Student: The target is a bacterial dTTP/UTP pyrophosphatase, or possibly one domain of it: MTLYLASTSPRRRELLAQTDIKFSTLDVAVDESLRGKELPTAYVERLAKEKAEAGFKSVQDDEGAIVLAADTIVVLEEDILGKPSDQSQAGQMLRALSGRSHTVMTAFAIKTKEQIRVQRVNTTVFFRSITSKEIDWYWHTGEQQDKAGGYGIQSKGGVFVSAISGSYSAVVGLPLAEVVTALQSLGVFPEPA

The starting design is a 63-residue minibinder: MKFSEEQLEFAREYKKESEDGPLVYIYRTLPNGNVRVRLEESGVEVYMTEEEFEKVVEKVMKQ

In silico complex, binder last:
């Protein structure tokens, strides 16, 4: 059996590597458009599933292929906060999150020849109050553009996070405890070098 | 859209797992285009179309 991570995210690759489970990577691209009035929970589960299916098609000649994919969204109340397009939008996102809690939803899907296992992990993230000077500073670090909600907990954006309730690795992009448990159920185990 | 009692039972258990624990389900597409969806914790299982799955879950999650 060969595990493939269907992701272009360096963060997810680094997270999975921490488990000592051997894997190869696949680049995938899917249509990430929302469907009408789709709920955030449905959206994130669907994207994880579609990425796993897309990755599996590229390795379907491998009879033992197991394809892991994930998707992560930042939800404030009922709104999905995407990746900021410019400095103004990035600032608006931080102001909206400042001094409040929000939900980070990560879904992962594990596709085999027979089926897809889907799992969603929600984490509540608490922000302290953020000043206008800090908002300006964070934009100029250059790290906001590729991150849902306009921040990354693992890097300089971690200075805004006062607490979490849930899974830290899910907030980064891949819930390791849940992923390892699911992979072990398929006979995929860590193999330390 | 109208749903069977089995579909509504599934969606209520989906919501319970979504709120109380990790939501985990096994999703399998069948040759006839229906899906078989089984919730891991409760073991509740339903056969329906993809559209029915999406809509019944949406209905219960919005309650």
């Amino acid at each position: 059996m060969t595990l493939y991570l269907a992701s272009t995210s360096p963060r997810r690759r680094e997270l999975l590597a921490q488990t000592d489970i051997k894997f190869s990577t696949l680049d995938v691209a899917v249509d990430e458009s929302l469907r009408g009035k789709e709920l955030p929970t449905a959206y994130v589960e669907r994207l994880a599933k579609e990425k796993a299916e897309a990755g599996f098609k590229s390795v379907q000649d491998d009879e033992g292929a197991i394809v892991l994919a994930a998707d992560t969204i930042v939800v404030l109340e009922e709104d999905i906060l995407g990746k900021p397009s410019d400095q103004s939008q990035a600032g608006q996102m931080l102001r909206a999150l400042s001094g409040r809690s929000h939900t980070v939803m990560t879904a992962f899907a594990i596709k085999t020849k027979e089926q897809i296992r889907v799992q969603r992990v929600n984490t509540t993230v608490f922000f302290r109050s953020i000043t206008s000077k800090e908002i300006d500073w964070y934009w100029h670090t250059g790290e906001q553009q590729d991150k849902a909600g306009g921040y990354g907990i693992q890097s300089k954006g971690g200075v805004f996070v006062s607490a979490i309730s849930g899974s830290y690795s899910a907030v980064v992009g891949l819930p390791l405890a849940e992923v390892v448990t699911a992979l072990q159920s398929l006979g995929v185990f860590p193999e330390p070098a | 859209m109208k749903f069977s009692e089995e579909q509504l039972e599934f969606a209520r258990e989906y919501k319970k797992e979504s709120e109380d624990g990790p939501l985990v389900y096994i999703y399998r597409t069948l040759p006839n285009g229906n899906v078989r969806v089984r919730l891991e914790e409760s073991g509740v299982e339903v056969y329906m179309t993809e559209e029915e799955f999406e809509k019944v879950v949406e209905k219960v999650m919005k309650q």

Where do they meet?

Tutor: The structures, and every verdict on whether binding rises, falls or holds, are computed rather than measured. The binder's first strand pairs with a target strand, with Leu23, Tyr25 and Tyr27 making backbone hydrogen bonds to target Arg120, Val118 and Ile116. From the binder's first helix, Tyr14 and Ser18 hydrogen-bond to target Glu45 and Arg120. Binder Glu40, Glu50 and Glu54 form salt bridges with target Arg117, Lys49 and Arg35, respectively.

Student: Taking that design as the incumbent, is binding preserved in the mutant with p.Glu50Leu, p.Glu58Leu and p.Lys62His?

Tutor: No, predicted binding is greatly reduced. In the incumbent's second helix, Glu50 pairs with target Lys49, Glu58 grazes target Lys37 and Leu39, and Lys62 rests on that same leucine. The mutant cannot be placed reliably. Leucine cannot keep a salt bridge, which may matter, but no substitution is tested alone.

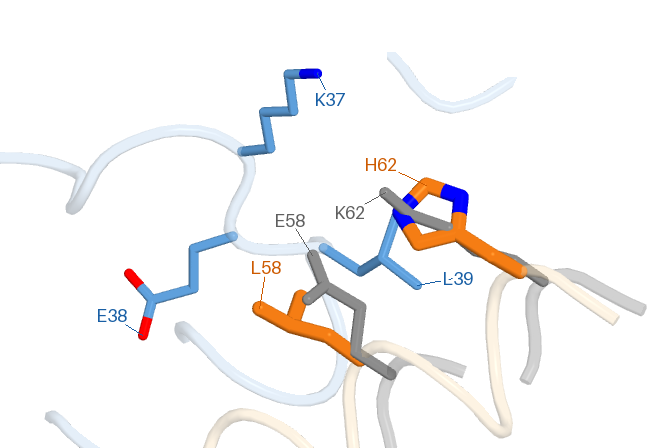
Binder p.Lys62His and p.Glu58Leu, with old side chains gray, new ones orange, and target Lys37, Glu38 and Leu39 blue. Dashes in these pictures mark polar contacts in a single prediction; the description keeps to bonds found in a majority of the models.

Student: Would p.Leu23Asn, p.Tyr25Arg and p.Glu54Lys together count as affinity-maturing?

Tutor: No, they badly erode predicted affinity, and no dependable pose emerges. Tyr25 gives up the ring that lies against target Glu45 and Val118, and Leu23 turns polar. Lys54 also puts a positive charge where glutamate pairs with target Arg35. Any of these could contribute.

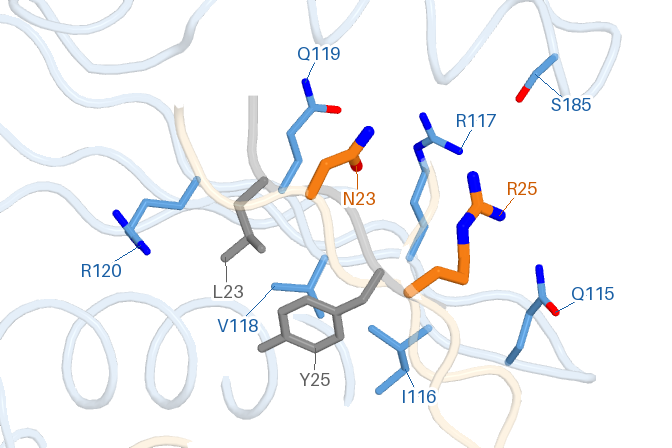
Binder p.Tyr25Arg and p.Leu23Asn, overlaid on the incumbent's pose along target Gln115 to Arg120.

Student: In what direction, if any, would p.Tyr25Val alone move binding?

Tutor: Steeply downward, in the prediction. Valine keeps the backbone bond to target Val118 but loses tyrosine's packing and its hydrogen bond to target Glu45. Leu23 also loses its backbone bond to target Arg120. Although valine suits strands, it seems too small to cover this surface.

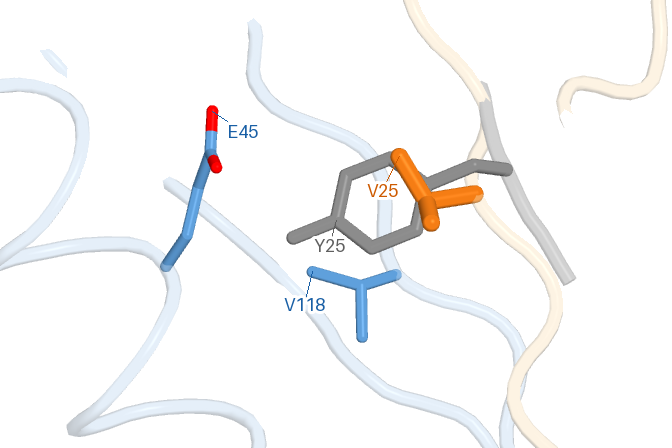
Binder p.Tyr25Val beside target Glu45 and Val118.

Student: Could p.Pro22Gln, p.Val24Thr and p.Glu54Asp cost the binder some grip?

Tutor: No, the modelled grip tightens, and this becomes the incumbent. Where proline only skims the target, Gln22 lies against target Val121 and hydrogen-bonds to target Glu178. Neighbouring Gly21 gains a backbone bond to target Asn122. Thr24 touches target Arg117 and Gln119 as valine does, while the shorter Asp54 loses the salt bridge. Replacing proline plausibly extends the strand pairing, though the credit cannot be divided.

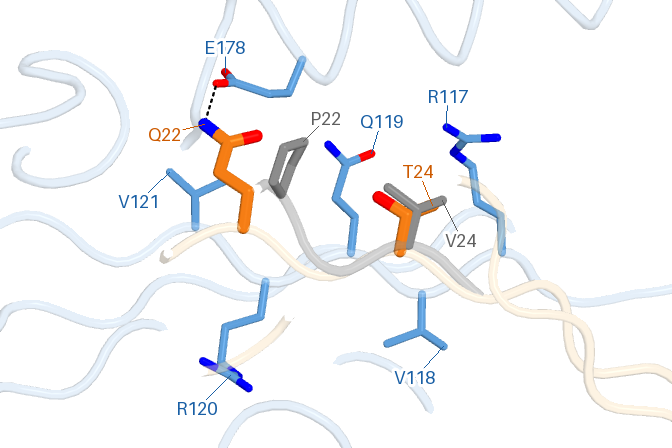
Binder p.Val24Thr and p.Pro22Gln near target Arg117, Gln119, Val121 and Glu178.

Student: Do p.Ile26Met and p.Glu40Phe strengthen the binder's hold?

Tutor: No, computed binding gets much weaker, with no trustworthy placement. In the incumbent, Ile26 leans on target Gln115 and Arg117, and Glu40 reaches that arginine from a loop. Phenylalanine cannot supply the charge, and methionine is floppier than isoleucine, so either could be responsible.

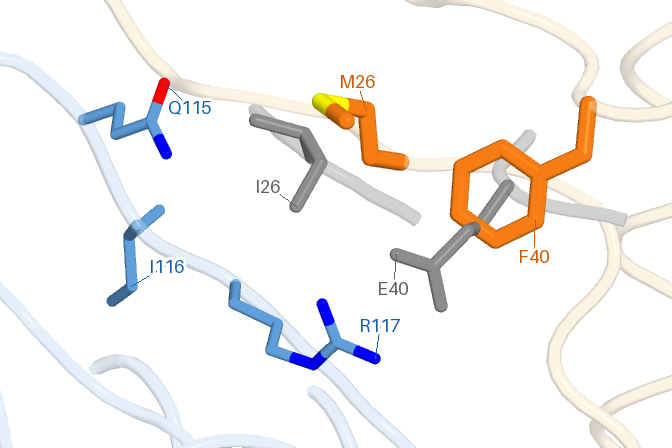
Binder p.Ile26Met and p.Glu40Phe, overlaid on the incumbent's pose by target Gln115, Ile116 and Arg117.

Student: Do p.Gly21Asp and p.Leu23Asp cost us anything?

Tutor: Yes, much of the predicted binding is lost, and the pose becomes uncertain. Gly21, in the loop before the strand, and Leu23 normally bond through their backbones to target Asn122 and Arg120. Aspartate is a poor strand former, so I suspect position 23, though this pair cannot settle it.

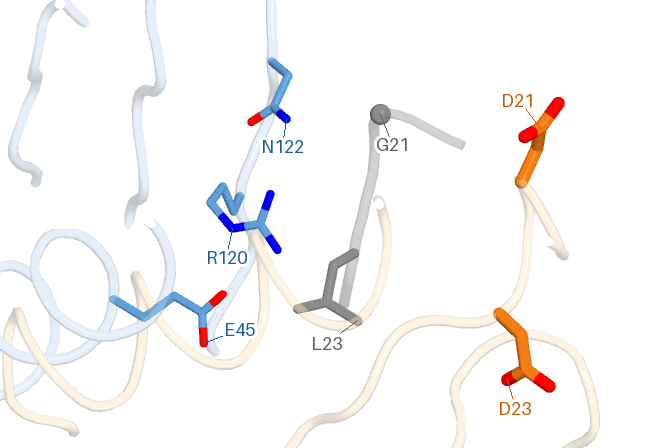
Binder p.Leu23Asp and p.Gly21Asp, superposed on the incumbent's pose near target Glu45, Arg120 and Asn122.

Student: Is binding preserved with p.Gly21Glu, p.Arg28Tyr and p.Glu58Asp?

Tutor: No, it is predicted to fall sharply. Yet Glu21 keeps the backbone bond to target Asn122, Tyr28 meets target Gln115 as arginine does, and Asp58 loses only a faint touch on target Lys37. Hydrogen bonds even appear elsewhere. The contacts don't explain this result.

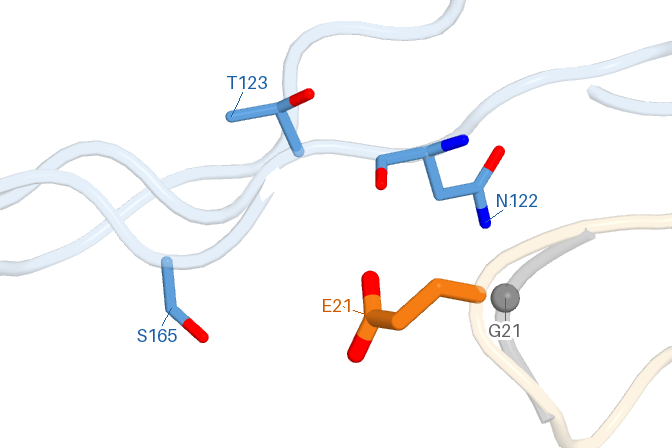
Binder p.Gly21Glu with target Asn122, Thr123 and Ser165.

Student: Would p.Tyr27Phe with p.Glu40Asp mature affinity?

Tutor: No, expected affinity erodes severely, leaving no clear binding position. Both look conservative: position 27, against target Ile116, loses a hydroxyl, and the acid facing target Arg117 shortens by one carbon. The salt bridge may need glutamate's reach, but the two effects are not separated.

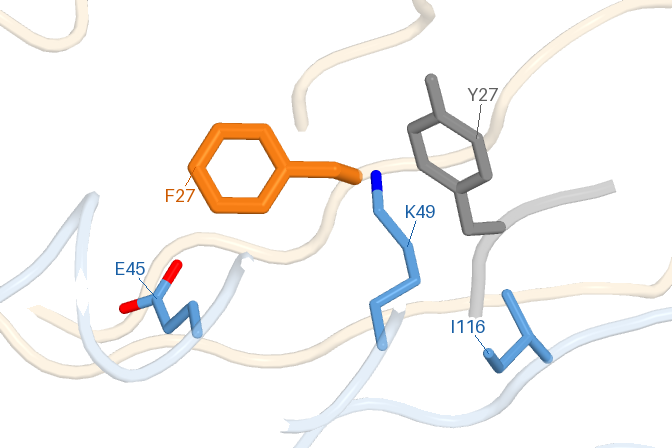
Binder p.Tyr27Phe, overlaid on the incumbent's pose beside target Glu45, Lys49 and Ile116.

Student: Which way, if any, would p.Gly21His and p.Leu23Asn move binding?

Tutor: Far downward, as modelled. Both backbone bonds, to target Asn122 and Arg120, survive, so the contacts offer no explanation. Asparagine may support the strand less well than leucine, but the histidine could also be at fault.

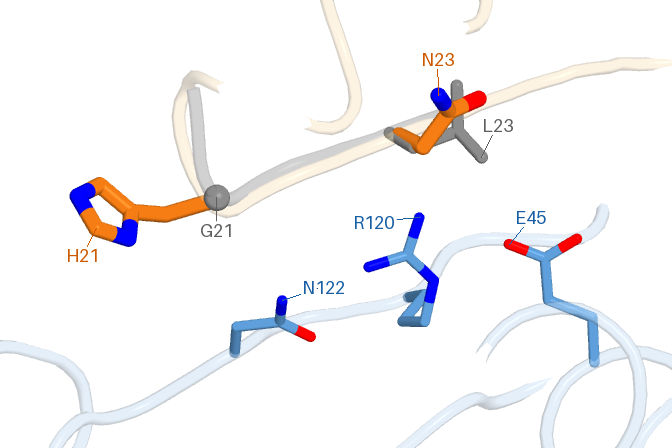
Binder p.Leu23Asn and p.Gly21His near target Glu45, Arg120 and Asn122.

Student: Could p.Tyr27Ile cost the binder some of its grip?

Tutor: Yes, the predicted grip loosens drastically. Tyrosine both pairs with the backbone of target Ile116 and nestles against that residue, whereas the mutant finds no convincing pose. Isoleucine branches right beside the backbone, which may fit poorly here.

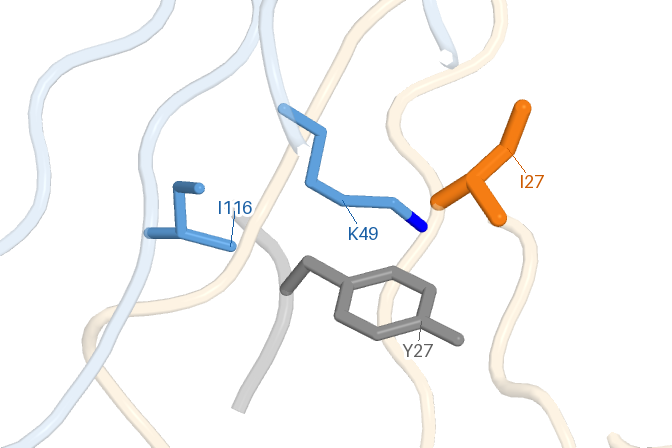
Binder p.Tyr27Ile, superposed on the incumbent's pose by target Lys49 and Ile116.

Student: Do p.Tyr14His, p.Gln22Tyr and p.Arg28Lys strengthen the hold?

Tutor: No, modelled binding is far weaker. His14 hardly reaches target Glu45, losing that hydrogen bond. Tyr22 stays against target Val121 but drops the bond to target Glu178, and Lys28 shifts from target Gln115 to Glu114. The lost bonds may outweigh a new one between Tyr27 and target Lys49.

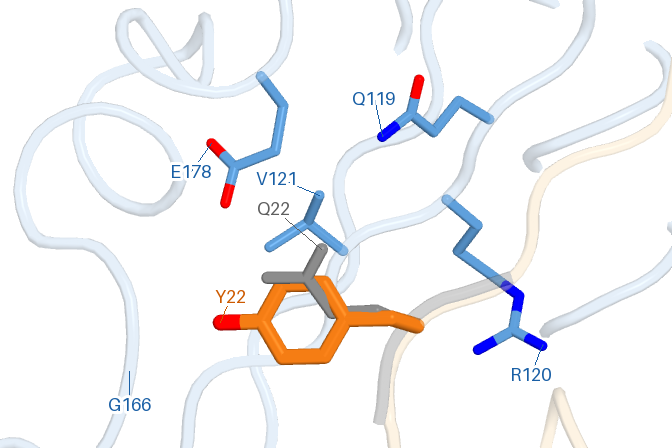
Binder p.Gln22Tyr among target Gln119, Arg120, Val121 and Glu178.

Student: Does p.Tyr27Met cost us anything?

Tutor: No, it gains predicted binding and becomes the incumbent. Methionine keeps the backbone bond and packing with target Ile116, while Tyr25 loses its hydrogen bond to target Glu45. Those contacts don't account for the gain, but perhaps a flexible, unbranched chain settles in more easily than tyrosine or isoleucine.

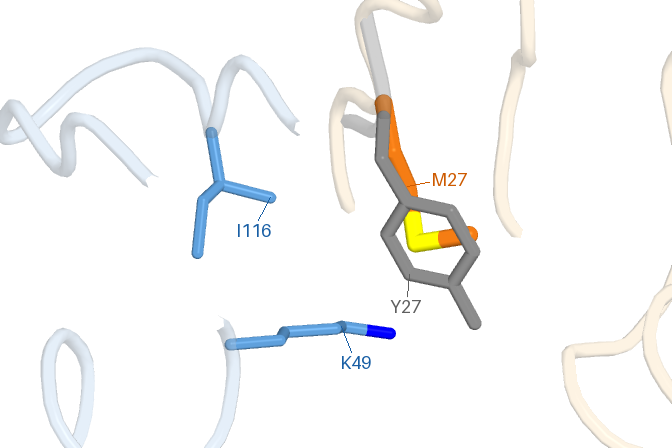
Binder p.Tyr27Met beside target Lys49 and Ile116.

Student: Is binding preserved in the p.Thr29Pro mutant?

Tutor: Yes, predicted binding is essentially preserved, and the incumbent stays. Thr29 has no lasting target contact, and proline just brushes target Glu114. This position probably lies beyond the essential strand pairing, where proline's missing backbone NH matters little.

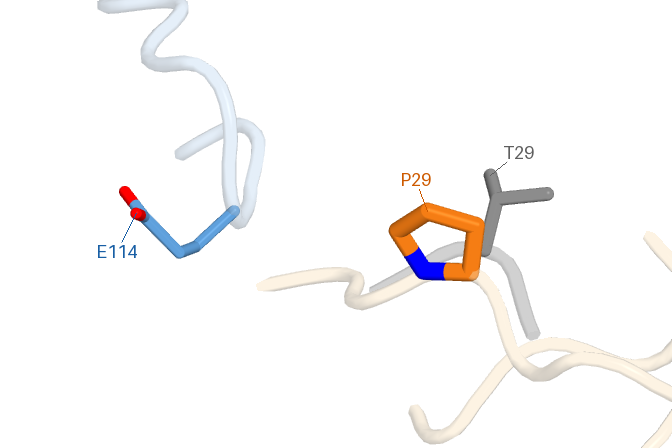
Binder p.Thr29Pro next to target Glu114.

Student: Would p.Leu23Glu be considered affinity-maturing?

Tutor: No, it erodes computed affinity heavily, and the binder has no reliable placement. Leucine's bond to target Arg120 uses only the backbone, yet this lone substitution shows that the side chain matters. With the asparagine and aspartate mutants, it suggests that a hydrophobic residue helps hold the strand in position.

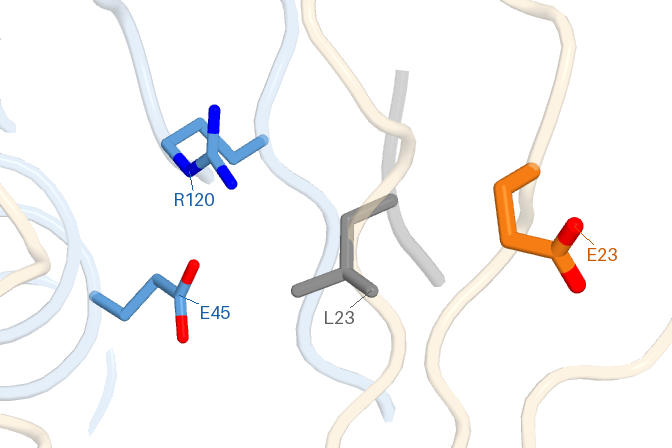
Binder p.Leu23Glu, overlaid on the incumbent's pose near target Glu45 and Arg120.

Student: In what direction, if any, would p.Met27Ile with p.Asn34Thr take binding?

Tutor: Strongly downward in the prediction, with the pose unresolved. Met27 sits against target Ile116, whereas Asn34, on the second strand, makes no consistent target contact. Isoleucine is the likelier cause, since it is also harmful alone in place of tyrosine.

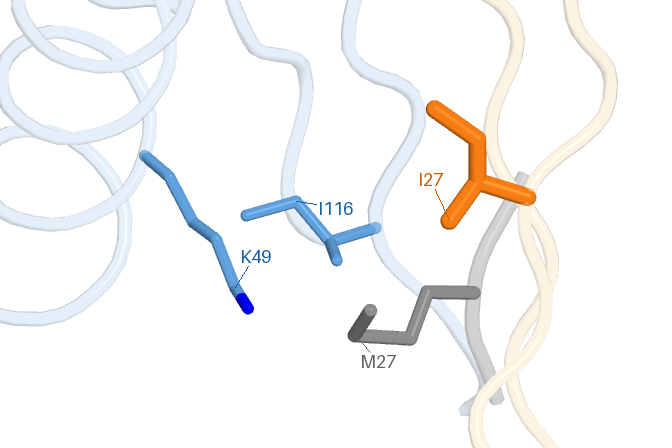
Binder p.Met27Ile, superposed on the incumbent's pose beside target Lys49 and Ile116.

Student: Could p.Gly21Asp by itself cost some grip?

Tutor: No, the expected grip stays about as before, so the incumbent keeps glycine. Aspartate retains the backbone bond to target Asn122 and adds packing there, while Gln22 gains a hydrogen bond to target Gln119. That tolerance points to position 23 as the trouble in the double aspartate mutant.

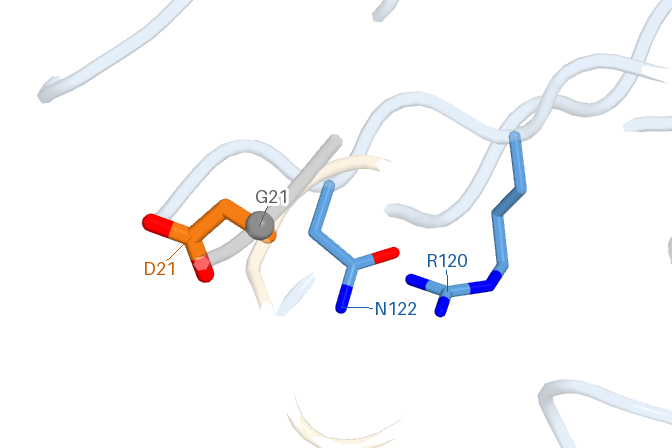
Binder p.Gly21Asp with target Arg120 and Asn122.

Student: Do p.Asp20Lys and p.Asp54Glu strengthen how the binder holds on?

Tutor: Yes, they strengthen predicted binding, and both are carried forward. Glu54 restores the starting salt bridge to target Arg35, which aspartate seems too short to make, and Met27 now also touches target Lys49. Position 20, in the first helix, has no stable target contact either way. The bridge is the most visible explanation, but lysine may contribute.

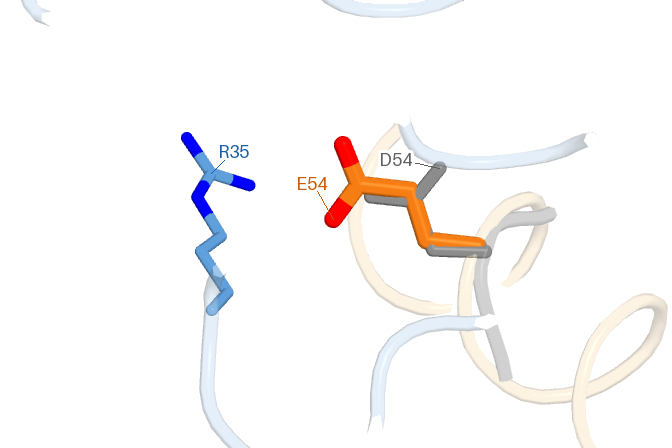
Binder p.Asp54Glu opposite target Arg35.

Student: Does p.Tyr25Trp cost anything in binding?

Tutor: No cost is predicted; binding holds about level, and the incumbent stands. Tryptophan keeps the backbone bond and packing with target Val118, hydrogen-bonds to target Glu45 and rests on target Lys49. Either large aromatic seems to cover what valine cannot, and the extra contacts bring no clear benefit.

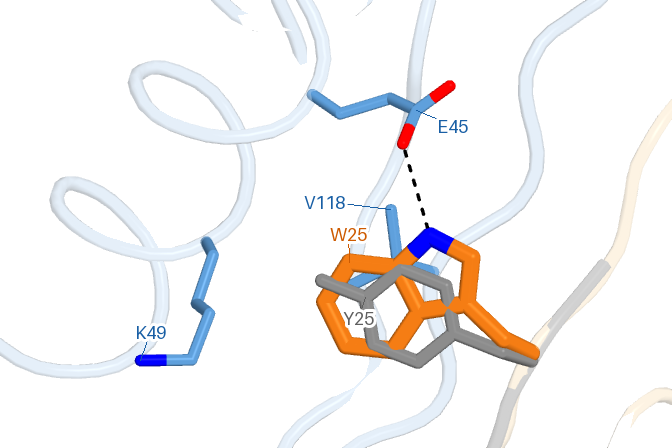
Binder p.Tyr25Trp among target Glu45, Lys49 and Val118.

Student: Which design comes out best overall?

Tutor: The one carrying p.Asp20Lys, p.Pro22Gln, p.Val24Thr and p.Tyr27Met, with position 54 back at glutamate. It is predicted to bind far better than the start: MKFSEEQLEFAREYKKESEKGQLTYIMRTLPNGNVRVRLEESGVEVYMTEEEFEKVVEKVMKQ

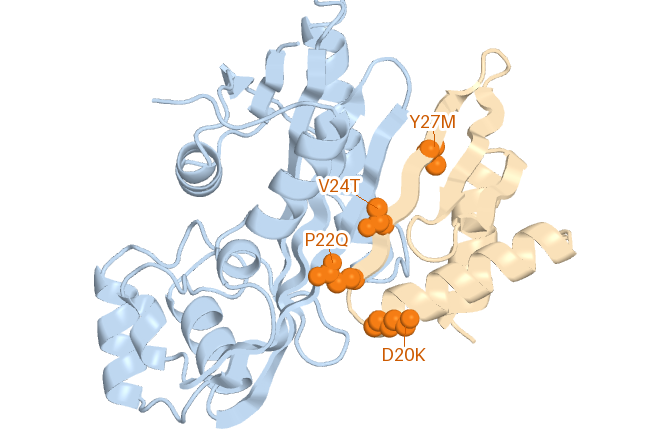
The whole final complex, with the target pale blue, the binder pale orange, and side chains that differ from the start as orange spheres.

Student: So what does this target want from a binder?

Tutor: The predictions favor an extended strand pairing, with binder positions 21, 23, 25 and 27 bonded to the backbone of target Asn122, Arg120, Val118 and Ile116. Single substitutions support leucine at 23, a large aromatic at 25 and flexible methionine at 27.

Combined substitutions suggest, less firmly, glutamine at 22 for target Glu178, tyrosine at 14 for target Glu45, and isoleucine at 26 against target Gln115 and Arg117. They also favor glutamates at 40, 50 and 54, reaching target Arg117, Lys49 and Arg35.

Aspartate at 21 and proline at 29 are tolerated. The predictions argue against polar or acidic residues at 23, a small side chain like valine at 25, isoleucine at 27 and probably proline at 22. Even where the backbone makes the hydrogen bond, the side chain has to suit its place.